# Recasting an antibody Fv against a charged, mixed-polarity site on a DUF3795 domain-containing protein

## The site and the starting design

The target was a DUF3795 domain-containing protein from Chloroflexota, and the binder was an antibody Fv. The site posed a problem of mixed chemistry. Basic residues (K9, K56, R77) lay close to acidic ones (E75, E86, D87), with small nonpolar patches such as I74 and L79 between them. A binder had to pair charges correctly, satisfy polar groups and still bury some greasy surface.

The starting design divided this work between its chains. Heavy-chain R56 and K54 formed salt bridges with target E86 and D87, and heavy-chain R98 hydrogen-bonded to the backbone of G78. On the other side, light-chain K49 paired with E75, light-chain D52 paired with K9, and light-chain Y50 covered I74, G78 and L79.

All structures and changes in binding reported here were computed, not measured in a laboratory. Residues are numbered sequentially along each chain, not by an antibody scheme.

Target sequence: MSVQTDGAKFVAPCGLYCGACPVFKASGDTALAQKLAQTLGIPPEQVNCLGCRAEKGHIKIMGEPVCPTYQCCIEQRGLQFCYQCEDFPCLKLAPCADKAQTLPHNTKVYNLVLLQKLGVEKWLDRAQQSWRQYFRSKKERGGDELIL

Starting design: VH: DVQLQESGPSLVKPSQTLSLTCSVTGDSITNNYWSWIRKFPGNRLEYMGYVSLKGRTVYNPSLKSRISITRDTSKNQYYLDLNSVTTEDTATYYCANRAGSYWGQGTLVTVSA VL: DIVLTQSPATLSVTPGNSVSLSCRASQSVLHAVHWYQQKSHESPRLLIKYADTLESGIPSRFSGSGSGTDFTLSINSVETEDFGMYFCQQLYNPISTFGGGTKLEIK

The two are predicted to dock like this:
């Protein structure tokens, strides 16, 4: 229970889970940081993240601009998660096909709805699986069931 | 910079309606959640309620149907009406954003005969 | 209703010493706690947001910690300008609540 409460800080306001993010994991893994730097086309010293809450929305891998979703939810509106916002779901959370095979951003609204229904602690129990489900599952033609 | 300023009467008689205005400058009132908060003698703070981005309101249940928060987006103002006041409603009234980063100066409202 | 209990009610300190102020919630509020300072005849001043994040423009001698039900505001090397009232606020619920306050006074 207490470990789950501490992990809540790594659930971003937008519904992404930092603990499953390769950039977050790279903060303590030089080899992973080097590999991701090659893939991302950026210096290895920029491949790190302590989570957007700890970094106050600054995005190091993009040269430290402030994330608009963090700024809106946390700084402007004083909320914990975007599902608490009356505008939810909004355009900042909208799915986009661009880079969808390599980035998890299309999962945000689904994650936020689950967070609202389950609460943070129960959602954390499945957060790692949700990341795997997005990137590795398949759909059969004519059906909605996800197959791992 | 965002600034908030309360205005309204400093003295209200029991059973009347306390009406206050918060004037917001430096941002559109439609971009935030705007609160009314009061501080009683003895330093107790009470969150009264808020008006949302779309003009919806949520009120402290302790105030029930006595409270009304409204807004006028063309004037960039929001309002507090507190009905049927008693001397127990004597307090300093503040407007503030929900995040707590912007507060008005506060206005003391005394309820007495 | 989520009740926030602040302790101690009054804390006397000699400038230069460090202090910790406590805020306990009646149920978990995750990290949704703000800390304010309020001096006589002034509006509340936001010091710490979301348990541990220092507000812009606030001196680094202020820090916050905690999650769930137990929260702490720490002031390292208290200065004479620091005494006044300190309040915690939970923002977990749509209608927030405040603690009863801690008065920090010069010894």
């Amino acid at each position: 229970m207490s470990v789950q409460t501490d992990g809540a800080k790594f659930v971003a306001p937008c519904g992404l889970y930092c603990g499953a993010c390769p950039v977050f994991k790279a903060s303590g893994d030089t080899a992973l940081a080097q590999k991701l730097a090659q893939t991302l086309g950026i210096p290895p010293e920029q491949v790190n993240c302590l989570g957007c809450r700890a970094e106050k929305g600054h995005i190091k891998i993009m040269g430290e601009p402030v994330c608009p979703t963090y700024q809106c939810c946390i700084e402007q509106r004083g909320l914990q998660f975007c599902y608490q916002c009356e505008d939810f779901p909004c355009l900042k959370l909208a799915p986009c096909a661009d880079k969808a095979q390599t980035l998890p951003h299309n999962t945000k609204v689904y994650n936020l709805v689950l967070l609202q229904k389950l609460g943070v602690e129960k959602w954390l129990d499945r957060a790692q699986q949700s990341w795997r489900q997005y990137f590795r599952s398949k759909k059969e033609r004519g059906g909605d069931e996800l197959i791992l | 910079d965002v600034q908030l300023q309360e205005s309204g009467p400093s003295l209200v008689k029991p059973s009347q309606t306390l009406s206050l205005t918060c004037s917001v400058t430096g941002d559109s009132i439609t971009n935030n959640y705007w609160s009314w908060i009061r501080k009683f003698p003895g330093n107790r703070l009470e969150y009264m309620g808020y008006v949302s981005l779309k003009g919806r309101t949520v009120y402290n249940p302790s105030l029930k149907s006595r409270i009304s928060i409204t807004r006028d987006t063309s004037k960039n103002q929001y309002y507090l009406d507190l009905n049927s006041v008693t001397t127990e409603d004597t307090a300093t009234y503040y407007c503030a954003n929900r995040a707590g980063s912007y507060w008005g100066q506060g206005t003391l409202v005394t309820v007495s005969a | 209703d989520i009740v926030l209990t602040q302790s101690p009610a009054t804390l006397s300190v000699t400038p230069g010493n460090s202090v910790s102020l406590s805020c306990r919630a009646s149920q978990s509020v995750l990290h949704a706690v703000h800390w304010y300072q309020q001096k006589s005849h002034e509006s509340p001043r936001l010091l710490i947001k979301y348990a541990d994040t220092l507000e812009s423009g606030i001196p680094s001698r202020f820090s916050g910690s905690g999650s769930g039900t137990d929260f702490t505001l720490s002031i390292n090397s208290v200065e004479t300008e620091d005494f006044g009232m300190y309040f915690c606020q939970q923002l977990y619920n749509p209608i927030s609540t405040f603690g009863g306050g801690t008065k920090l006074e010069i010894k």

## Heavy-chain N32Q and L53R with light-chain H31L

The first variant carried three substitutions. In the starting design, the side chain of heavy-chain N32 (CDR-H1) hydrogen-bonded to the backbone of Q76 and lay against that residue. Heavy-chain L53 (CDR-H2) rested on R77, while light-chain H31 (CDR-L1) made only marginal contact with A8, K9 and Q80.

What this variant did to predicted binding, relative to the starting design, was reduce it severely, and the starting design stayed the running best. The modelled interface was too uncertain for new contacts to be read. L53R put a positive charge where leucine had met the target's own positive R77, so repulsion may have contributed, but the three substitutions were not separated.

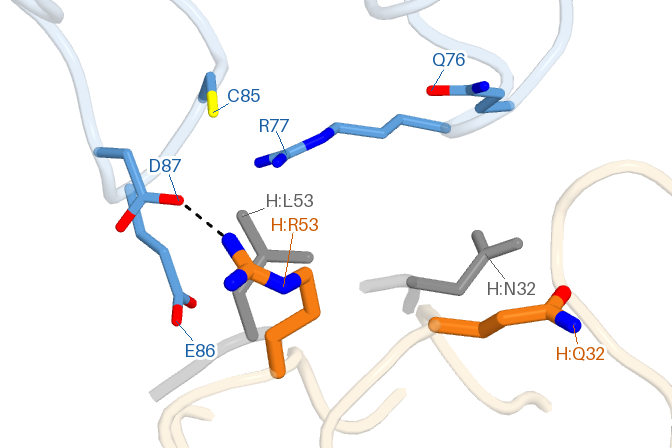
Heavy-chain L53R and N32Q, with the old side chains in gray, the new ones in orange and target residues Q76, R77, C85, E86 and D87 in blue. These views use one predicted model apiece and draw its polar contacts as dashes; the text goes by what most predictions agree on, which may be fewer bonds.

## Light-chain Y50P

Light-chain Y50 (CDR-L2) lay against I74, G78 and L79, and its side chain hydrogen-bonded to the backbone of G78 and L79. The substitution exchanged this large, polar-tipped aromatic for a compact proline.

With Y50P, the predicted affinity of the binder for the target stayed about where it was. The variant was not carried forward, and tyrosine remained. P50 kept contact with I74 alone. Elsewhere, heavy-chain N31 lost a backbone hydrogen bond to Q76, heavy-chain N32 lost its packing on Q76, and light-chain L30 moved off V120. The contacts do not explain why so many losses carried so little predicted cost.

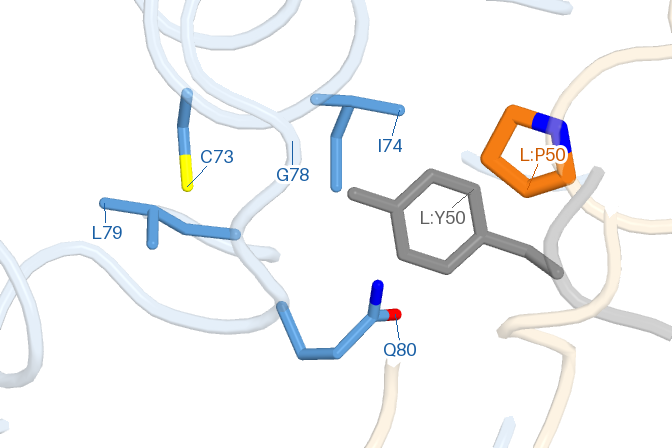
Light-chain Y50P beside target residues C73, I74, G78, L79 and Q80.

## Heavy-chain A99V

Heavy-chain A99 (CDR-H3) sat near E75, Q76, R77 and G78 without firm contact with any of them. Valine kept the position nonpolar but added bulk.

Predicted binding after A99V was stronger, and the variant became the running best. V99 itself still made only light contact, now reaching I74 as well. The clearer changes lay elsewhere: light-chain L30 packed against A8 and light-chain D52 formed a salt bridge with K56, while heavy-chain N31 and N32 lost their hydrogen bonds to Q76. The extra nonpolar volume may have suited this part of the interface, but the direct contacts give only weak support for that.

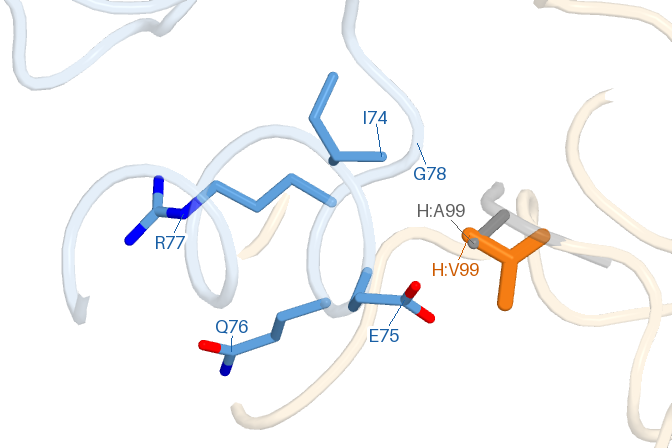
Heavy-chain A99V beside target residues I74, E75, Q76, R77 and G78.

## Heavy-chain L53K and V99L with light-chain L30I

The next variant combined three substitutions on the V99 background. Heavy-chain L53 now made a backbone hydrogen bond to E86, V99 touched its neighbors lightly, and light-chain L30 (CDR-L1) packed against A8 and F81.

With these substitutions, the binder was predicted to rank below the running best, which was retained. K53 was left with only a glancing contact with E86, and the backbone hydrogen bond was gone. The other two positions gained contact: L99 packed against Q76, and I30 covered A8, K9, R53 and F81. The lost hydrogen bond at position 53 may have outweighed those gains, although the combination does not show which substitution was responsible.

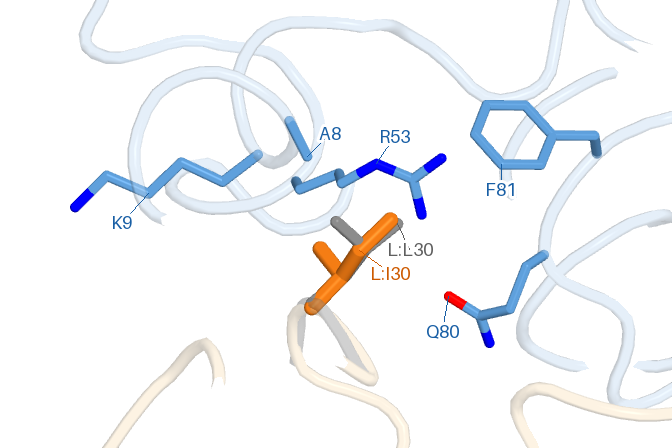
Light-chain L30I beside target residues A8, K9, R53, Q80 and F81.

## Heavy-chain K54P and V99D

Heavy-chain K54 (CDR-H2) was heavily engaged. It packed against E86, made a backbone hydrogen bond to the same residue and formed a salt bridge with D87. V99 remained in light contact with the segment from I74 to G78. This variant replaced the lysine with proline and the valine with aspartate.

Introducing K54P and V99D gave a large predicted decline in binding, so neither was kept. No reliable new contacts could be assigned. Proline has no charge to pair with D87, which offers a plausible reason, but V99D changed a second site at the same time and the two effects cannot be divided.

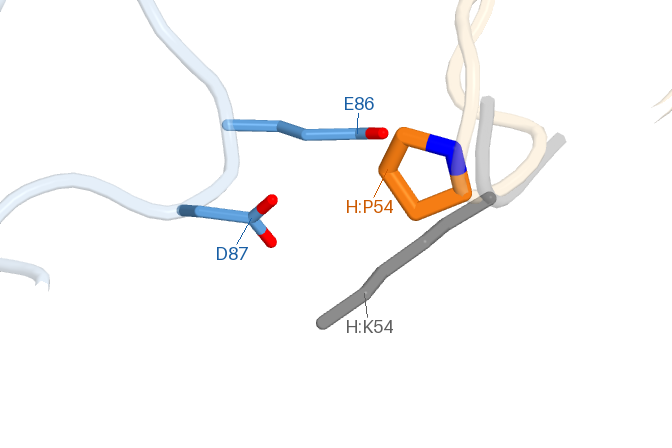
Heavy-chain K54P, laid onto the earlier design's pose, beside target residues E86 and D87.

## Heavy-chain Y33H and R56M

Heavy-chain Y33 (CDR-H1) lay against R77. Heavy-chain R56 (CDR-H2), which had formed a salt bridge with E86 in the starting design, now made only slight contact with it. The substitutions were a smaller aromatic ring at position 33 and an uncharged thioether at position 56.

Assuming the binder acquired both, the complex with the target was predicted to be far less stable, and the running best was unchanged. The model gave no dependable placement for either new side chain. Methionine is poorly suited to facing an acid such as E86, which may have contributed, but the share due to Y33H is unknown.

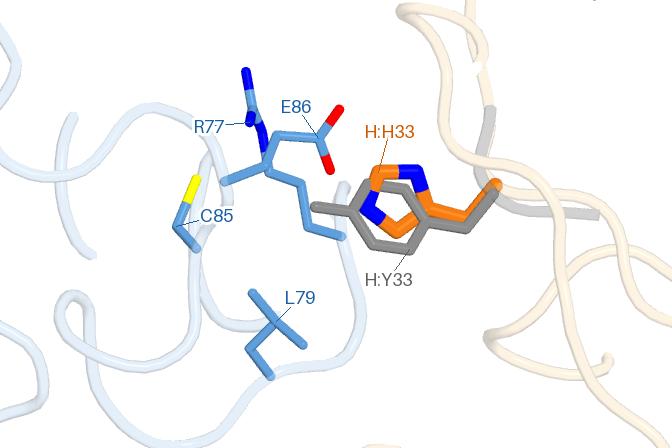
Heavy-chain Y33H beside target residues R77, L79, C85 and E86.

## Heavy-chain R56N with light-chain D52N

Here two charged residues were exchanged for neutral amides. Heavy-chain R56 was still only loosely placed near E86, while light-chain D52 (CDR-L2) formed a salt bridge with K56.

What the paired variant did to predicted binding, relative to the running best, was improve it, and both substitutions were carried forward. N56 hydrogen-bonded to E86, and N52 replaced the salt bridge to K56 with a hydrogen bond. Light-chain S67 also gained a hydrogen bond to K9, while light-chain A32 lost its packing on Q80. Asparagine can satisfy charged partners through polarity alone, which fits both positions, but the pair was not tested separately.

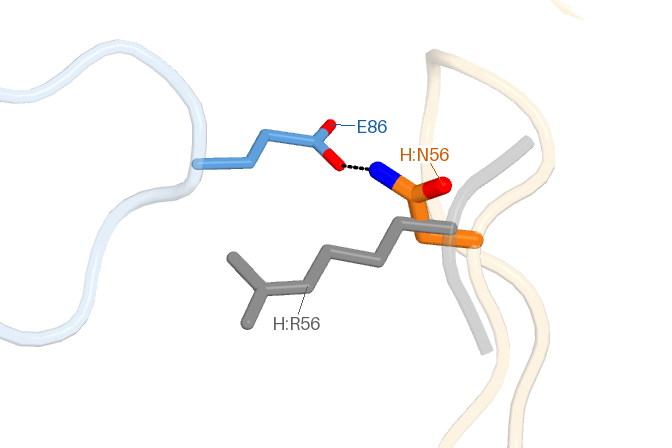
Heavy-chain R56N beside target residue E86.

## Light-chain L30M and A32Y

Both substitutions fell in CDR-L1. L30 packed against A8, R53 and F81, and A32 made slight contact with Q80. Methionine kept position 30 nonpolar, whereas tyrosine greatly enlarged position 32.

With L30M and A32Y, the predicted affinity of the binder for the target fell sharply, and the variant was set aside. Its contacts could not be modelled with confidence. The bulk of tyrosine in place of alanine may have crowded the interface, but the effect of L30M was not isolated.

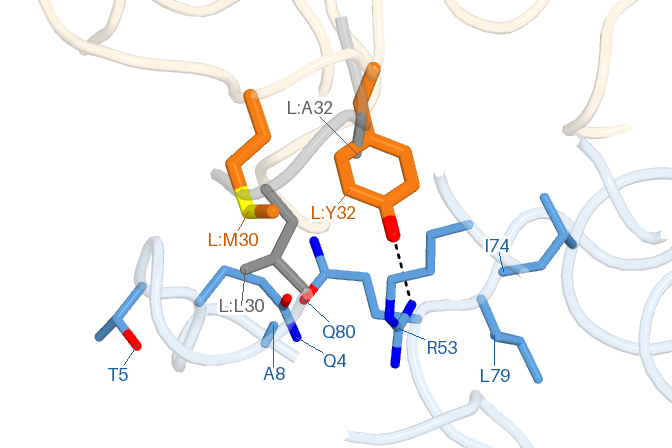
Light-chain L30M and A32Y beside target residues Q4, T5, A8, R53, I74, L79 and Q80.

## Heavy-chain R98Y

Heavy-chain R98 (CDR-H3) used its side chain to hydrogen-bond to the backbone of R77 and G78. The single substitution put tyrosine there.

Predicted binding after R98Y was much weaker, and arginine was retained. No trustworthy contact could be assigned to Y98. Because nothing else changed, the predicted loss belongs to this position. Tyrosine lacks arginine's charge and has fewer hydrogen-bonding groups, so it probably could not replace the contacts with the target backbone.

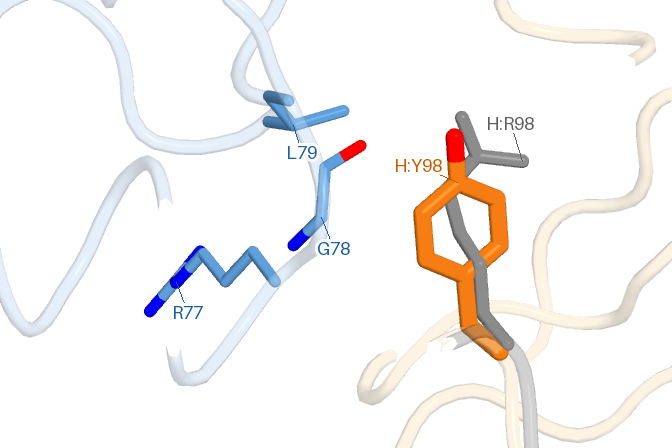
Heavy-chain R98Y, laid onto the earlier design's pose, beside target residues R77, G78 and L79.

## Heavy-chain S52Y with light-chain S28D and Y92L

This variant changed three separate loops. Heavy-chain S52 (CDR-H2) hydrogen-bonded to E86, light-chain S28 (CDR-L1) hydrogen-bonded to D6, and light-chain Y92 (CDR-L3) packed against Q80.

With all three substitutions, the binder was predicted to rank far below the running best, which stood. The new side chains had no confidently modelled positions. S28D set a negative charge facing the target's acidic D6, a likely source of repulsion, but the other two substitutions could have contributed as much or more.

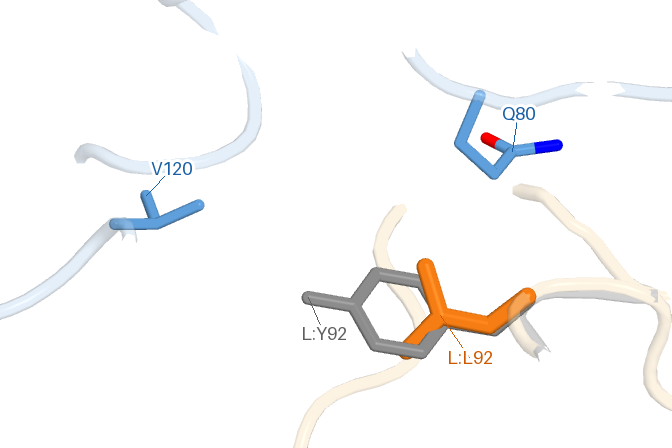
Light-chain Y92L, laid onto the earlier design's pose, beside target residues Q80 and V120.

## Light-chain K49Y

Light-chain K49 belongs to the framework, yet it reached the target and formed a salt bridge with E75. Tyrosine replaced it as the only change.

Introducing K49Y gave a large predicted decline in binding, and the lysine stayed. The modelled interface was again too uncertain to show what Y49 did. Tyrosine carries no positive charge to pair with E75, and loss of that pairing is the simplest explanation.

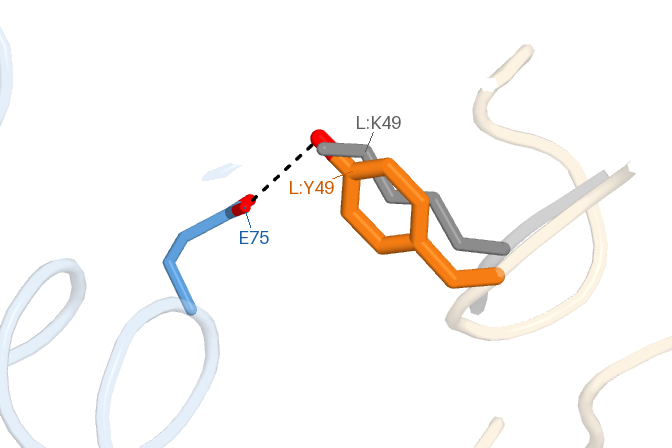
Light-chain K49Y beside target residue E75.

## Heavy-chain S52H

Heavy-chain S52 was then changed alone. The serine still hydrogen-bonded to E86, and histidine offered a larger polar ring in its place.

Assuming the binder acquired S52H, the complex with the target was predicted to be far less stable, so serine was kept. No dependable contacts were recovered for H52. Histidine can also form hydrogen bonds, so lost polarity is not an obvious explanation. Its greater size may have been the difficulty where small serine had fitted.

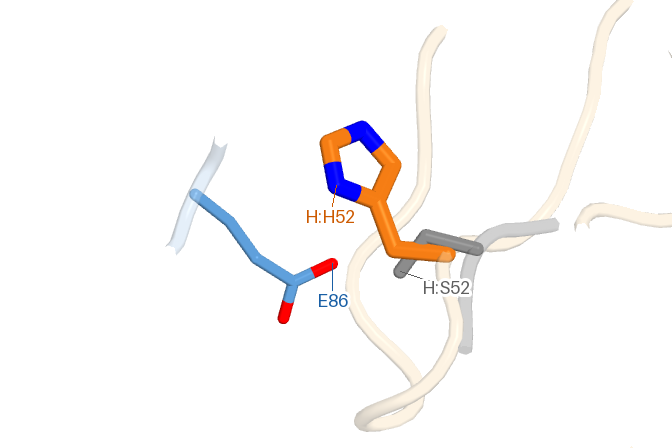
Heavy-chain S52H beside target residue E86.

## Light-chain T53W

Light-chain T53 (CDR-L2) made slight contact with K56. Tryptophan brought a much larger aromatic surface to the same place.

What T53W did to predicted binding, relative to the running best, was reduce it, and the substitution was not kept. W53 did gain contact, packing against K56 and E75, and light-chain A32 regained packing on Q80. In exchange, light-chain K49 lost its salt bridge with E75, while Y50 and N52 lost hydrogen bonds to K56. The bulky ring probably cost more in polar pairing than it gained in surface contact.

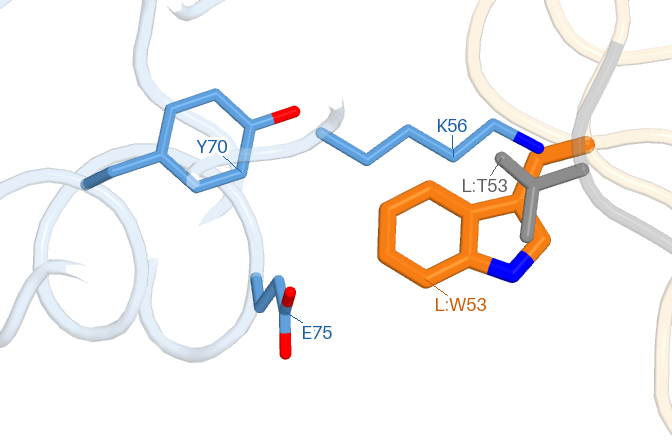
Light-chain T53W beside target residues K56, Y70 and E75.

## Light-chain P94L

Light-chain P94 (CDR-L3) had no steady contact with the target. The substitution replaced its compact ring with a longer, more flexible nonpolar side chain.

With P94L, the predicted affinity of the binder for the target rose, and the variant became the running best. L94 packed against Q84, a contact that proline had not made. The longer side chain probably brought an idle position into the interface.

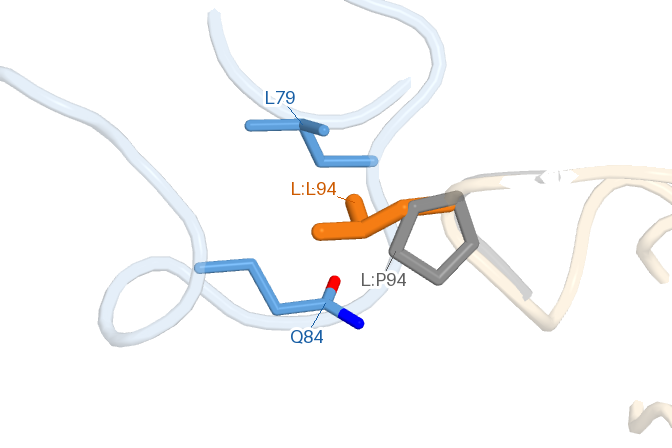
Light-chain P94L beside target residues L79 and Q84.

## Heavy-chain N56Y with light-chain Y50F and T53A

Heavy-chain N56 hydrogen-bonded to E86. Light-chain Y50 packed against I74 and E75, with a side-chain hydrogen bond to the backbone of I74 and a backbone hydrogen bond to K56. Light-chain T53 touched K56 lightly. All three were replaced together.

Predicted binding after these substitutions was weaker, and the running best was retained. Y56 packed against E86 without the former hydrogen bond, although heavy-chain Y33 gained one to that residue. F50 kept its packing but lost both hydrogen bonds, A53 remained in slight contact with K56, and light-chain K49 lost its salt bridge with E75. The net loss of polar contacts may explain the decline, without showing which substitution mattered most.

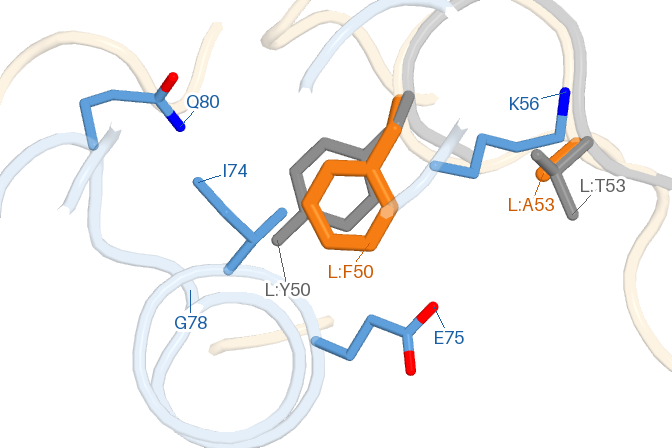
Light-chain Y50F and T53A beside target residues K56, I74, E75, G78 and Q80.

## Heavy-chain N56G and R98I with light-chain H31N

This variant altered three residues in contact with the target. Heavy-chain N56 hydrogen-bonded to E86, heavy-chain R98 hydrogen-bonded to the backbone of R77 and G78, and light-chain H31 packed against K9 and R53.

With these substitutions, the binder was predicted to rank far below the running best, and none was adopted. No confident contacts replaced the old ones. Isoleucine cannot make the side-chain hydrogen bonds that R98 supplied, which agrees with the result for R98Y, but N56G and H31N may also have contributed.

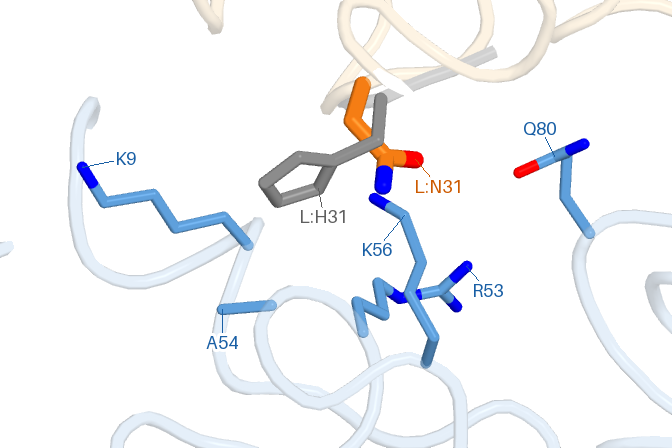
Light-chain H31N beside target residues K9, R53, A54, K56 and Q80.

## Heavy-chain N32Q with light-chain L30I and E55M

Heavy-chain N32 now made only light contact with Q76, and light-chain E55 (CDR-L2) had no steady contact. Light-chain L30 packed against A8, K9 and R53. N32Q and L30I had each appeared before, in other combinations.

Introducing the three substitutions gave a predicted improvement in binding, and all were carried forward. I30 added F81 to its contacts, while Q32 and M55 made none that were steady. Light-chain H31, T53 and Y92 gained hydrogen bonds to R53, K56 and Q84. Against this, heavy-chain L53 lost its backbone hydrogen bond to E86, H31 lost its packing on K9, and Y50 lost its packing on E75. The broader nonpolar contact of I30 may have helped, but the gain cannot be assigned to one substitution.

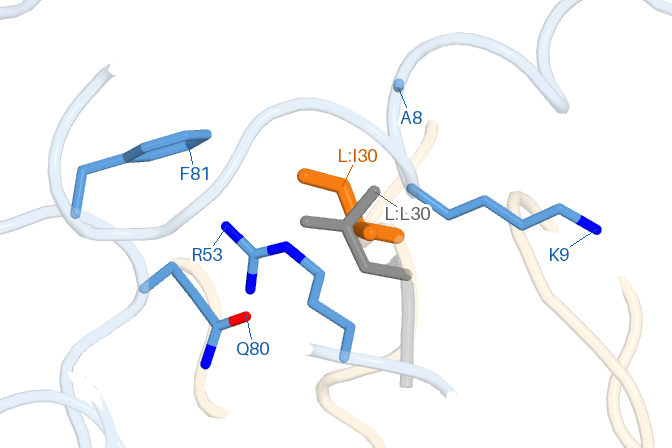
Light-chain L30I beside target residues A8, K9, R53, Q80 and F81.

## The final design

This last variant was the best overall, with predicted binding far stronger than that of the starting design. It combined heavy-chain N32Q, R56N and A99V with light-chain L30I, D52N, E55M and P94L.

Final design: VH: DVQLQESGPSLVKPSQTLSLTCSVTGDSITNQYWSWIRKFPGNRLEYMGYVSLKGNTVYNPSLKSRISITRDTSKNQYYLDLNSVTTEDTATYYCANRVGSYWGQGTLVTVSA VL: DIVLTQSPATLSVTPGNSVSLSCRASQSVIHAVHWYQQKSHESPRLLIKYANTLMSGIPSRFSGSGSGTDFTLSINSVETEDFGMYFCQQLYNLISTFGGGTKLEIK

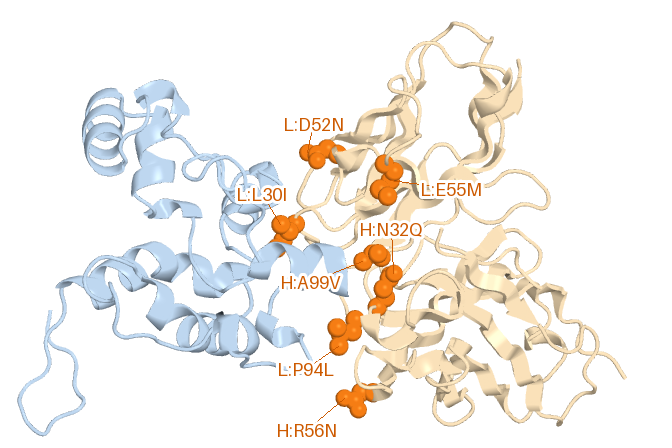
The whole final complex, with the target in pale blue, the binder in pale orange and the side chains that differ from the start as orange spheres.

## What this target wants from a binder

The predictions favored a binder that meets the site's charged and polar groups precisely and adds nonpolar contact around them. The clearest evidence came from positions changed alone. Heavy-chain 98 favored arginine, which hydrogen-bonds to the backbone of R77 and G78. Light-chain 49 favored lysine opposite E75. Heavy-chain 52 favored small, polar serine beside E86, and larger histidine was strongly disfavored.

Other preferences carry more doubt because substitutions were combined. The predictions favored keeping lysine at heavy-chain 54, near E86 and D87, and tyrosine at heavy-chain 33, against R77. Asparagine appeared well suited to heavy-chain 56, where it hydrogen-bonds to E86, and to light-chain 52 near K56.

For nonpolar contact, leucine at light-chain 94 was favored in a direct test, as was valine over alanine at heavy-chain 99. Isoleucine at light-chain 30 suited the final combination, but had also appeared in a weaker one. Light-chain 50 was harder to read: tyrosine made useful contacts, yet proline was predicted to bind about equally well.

The predictions advised against bulk that disrupts polar pairing, as with tryptophan at light-chain 53. They also gave reason for caution about a large residue at light-chain 32, or an acid facing D6, though neither was tested alone. More contact did not reliably mean stronger predicted binding; keeping the key polar partners satisfied appeared to matter as much.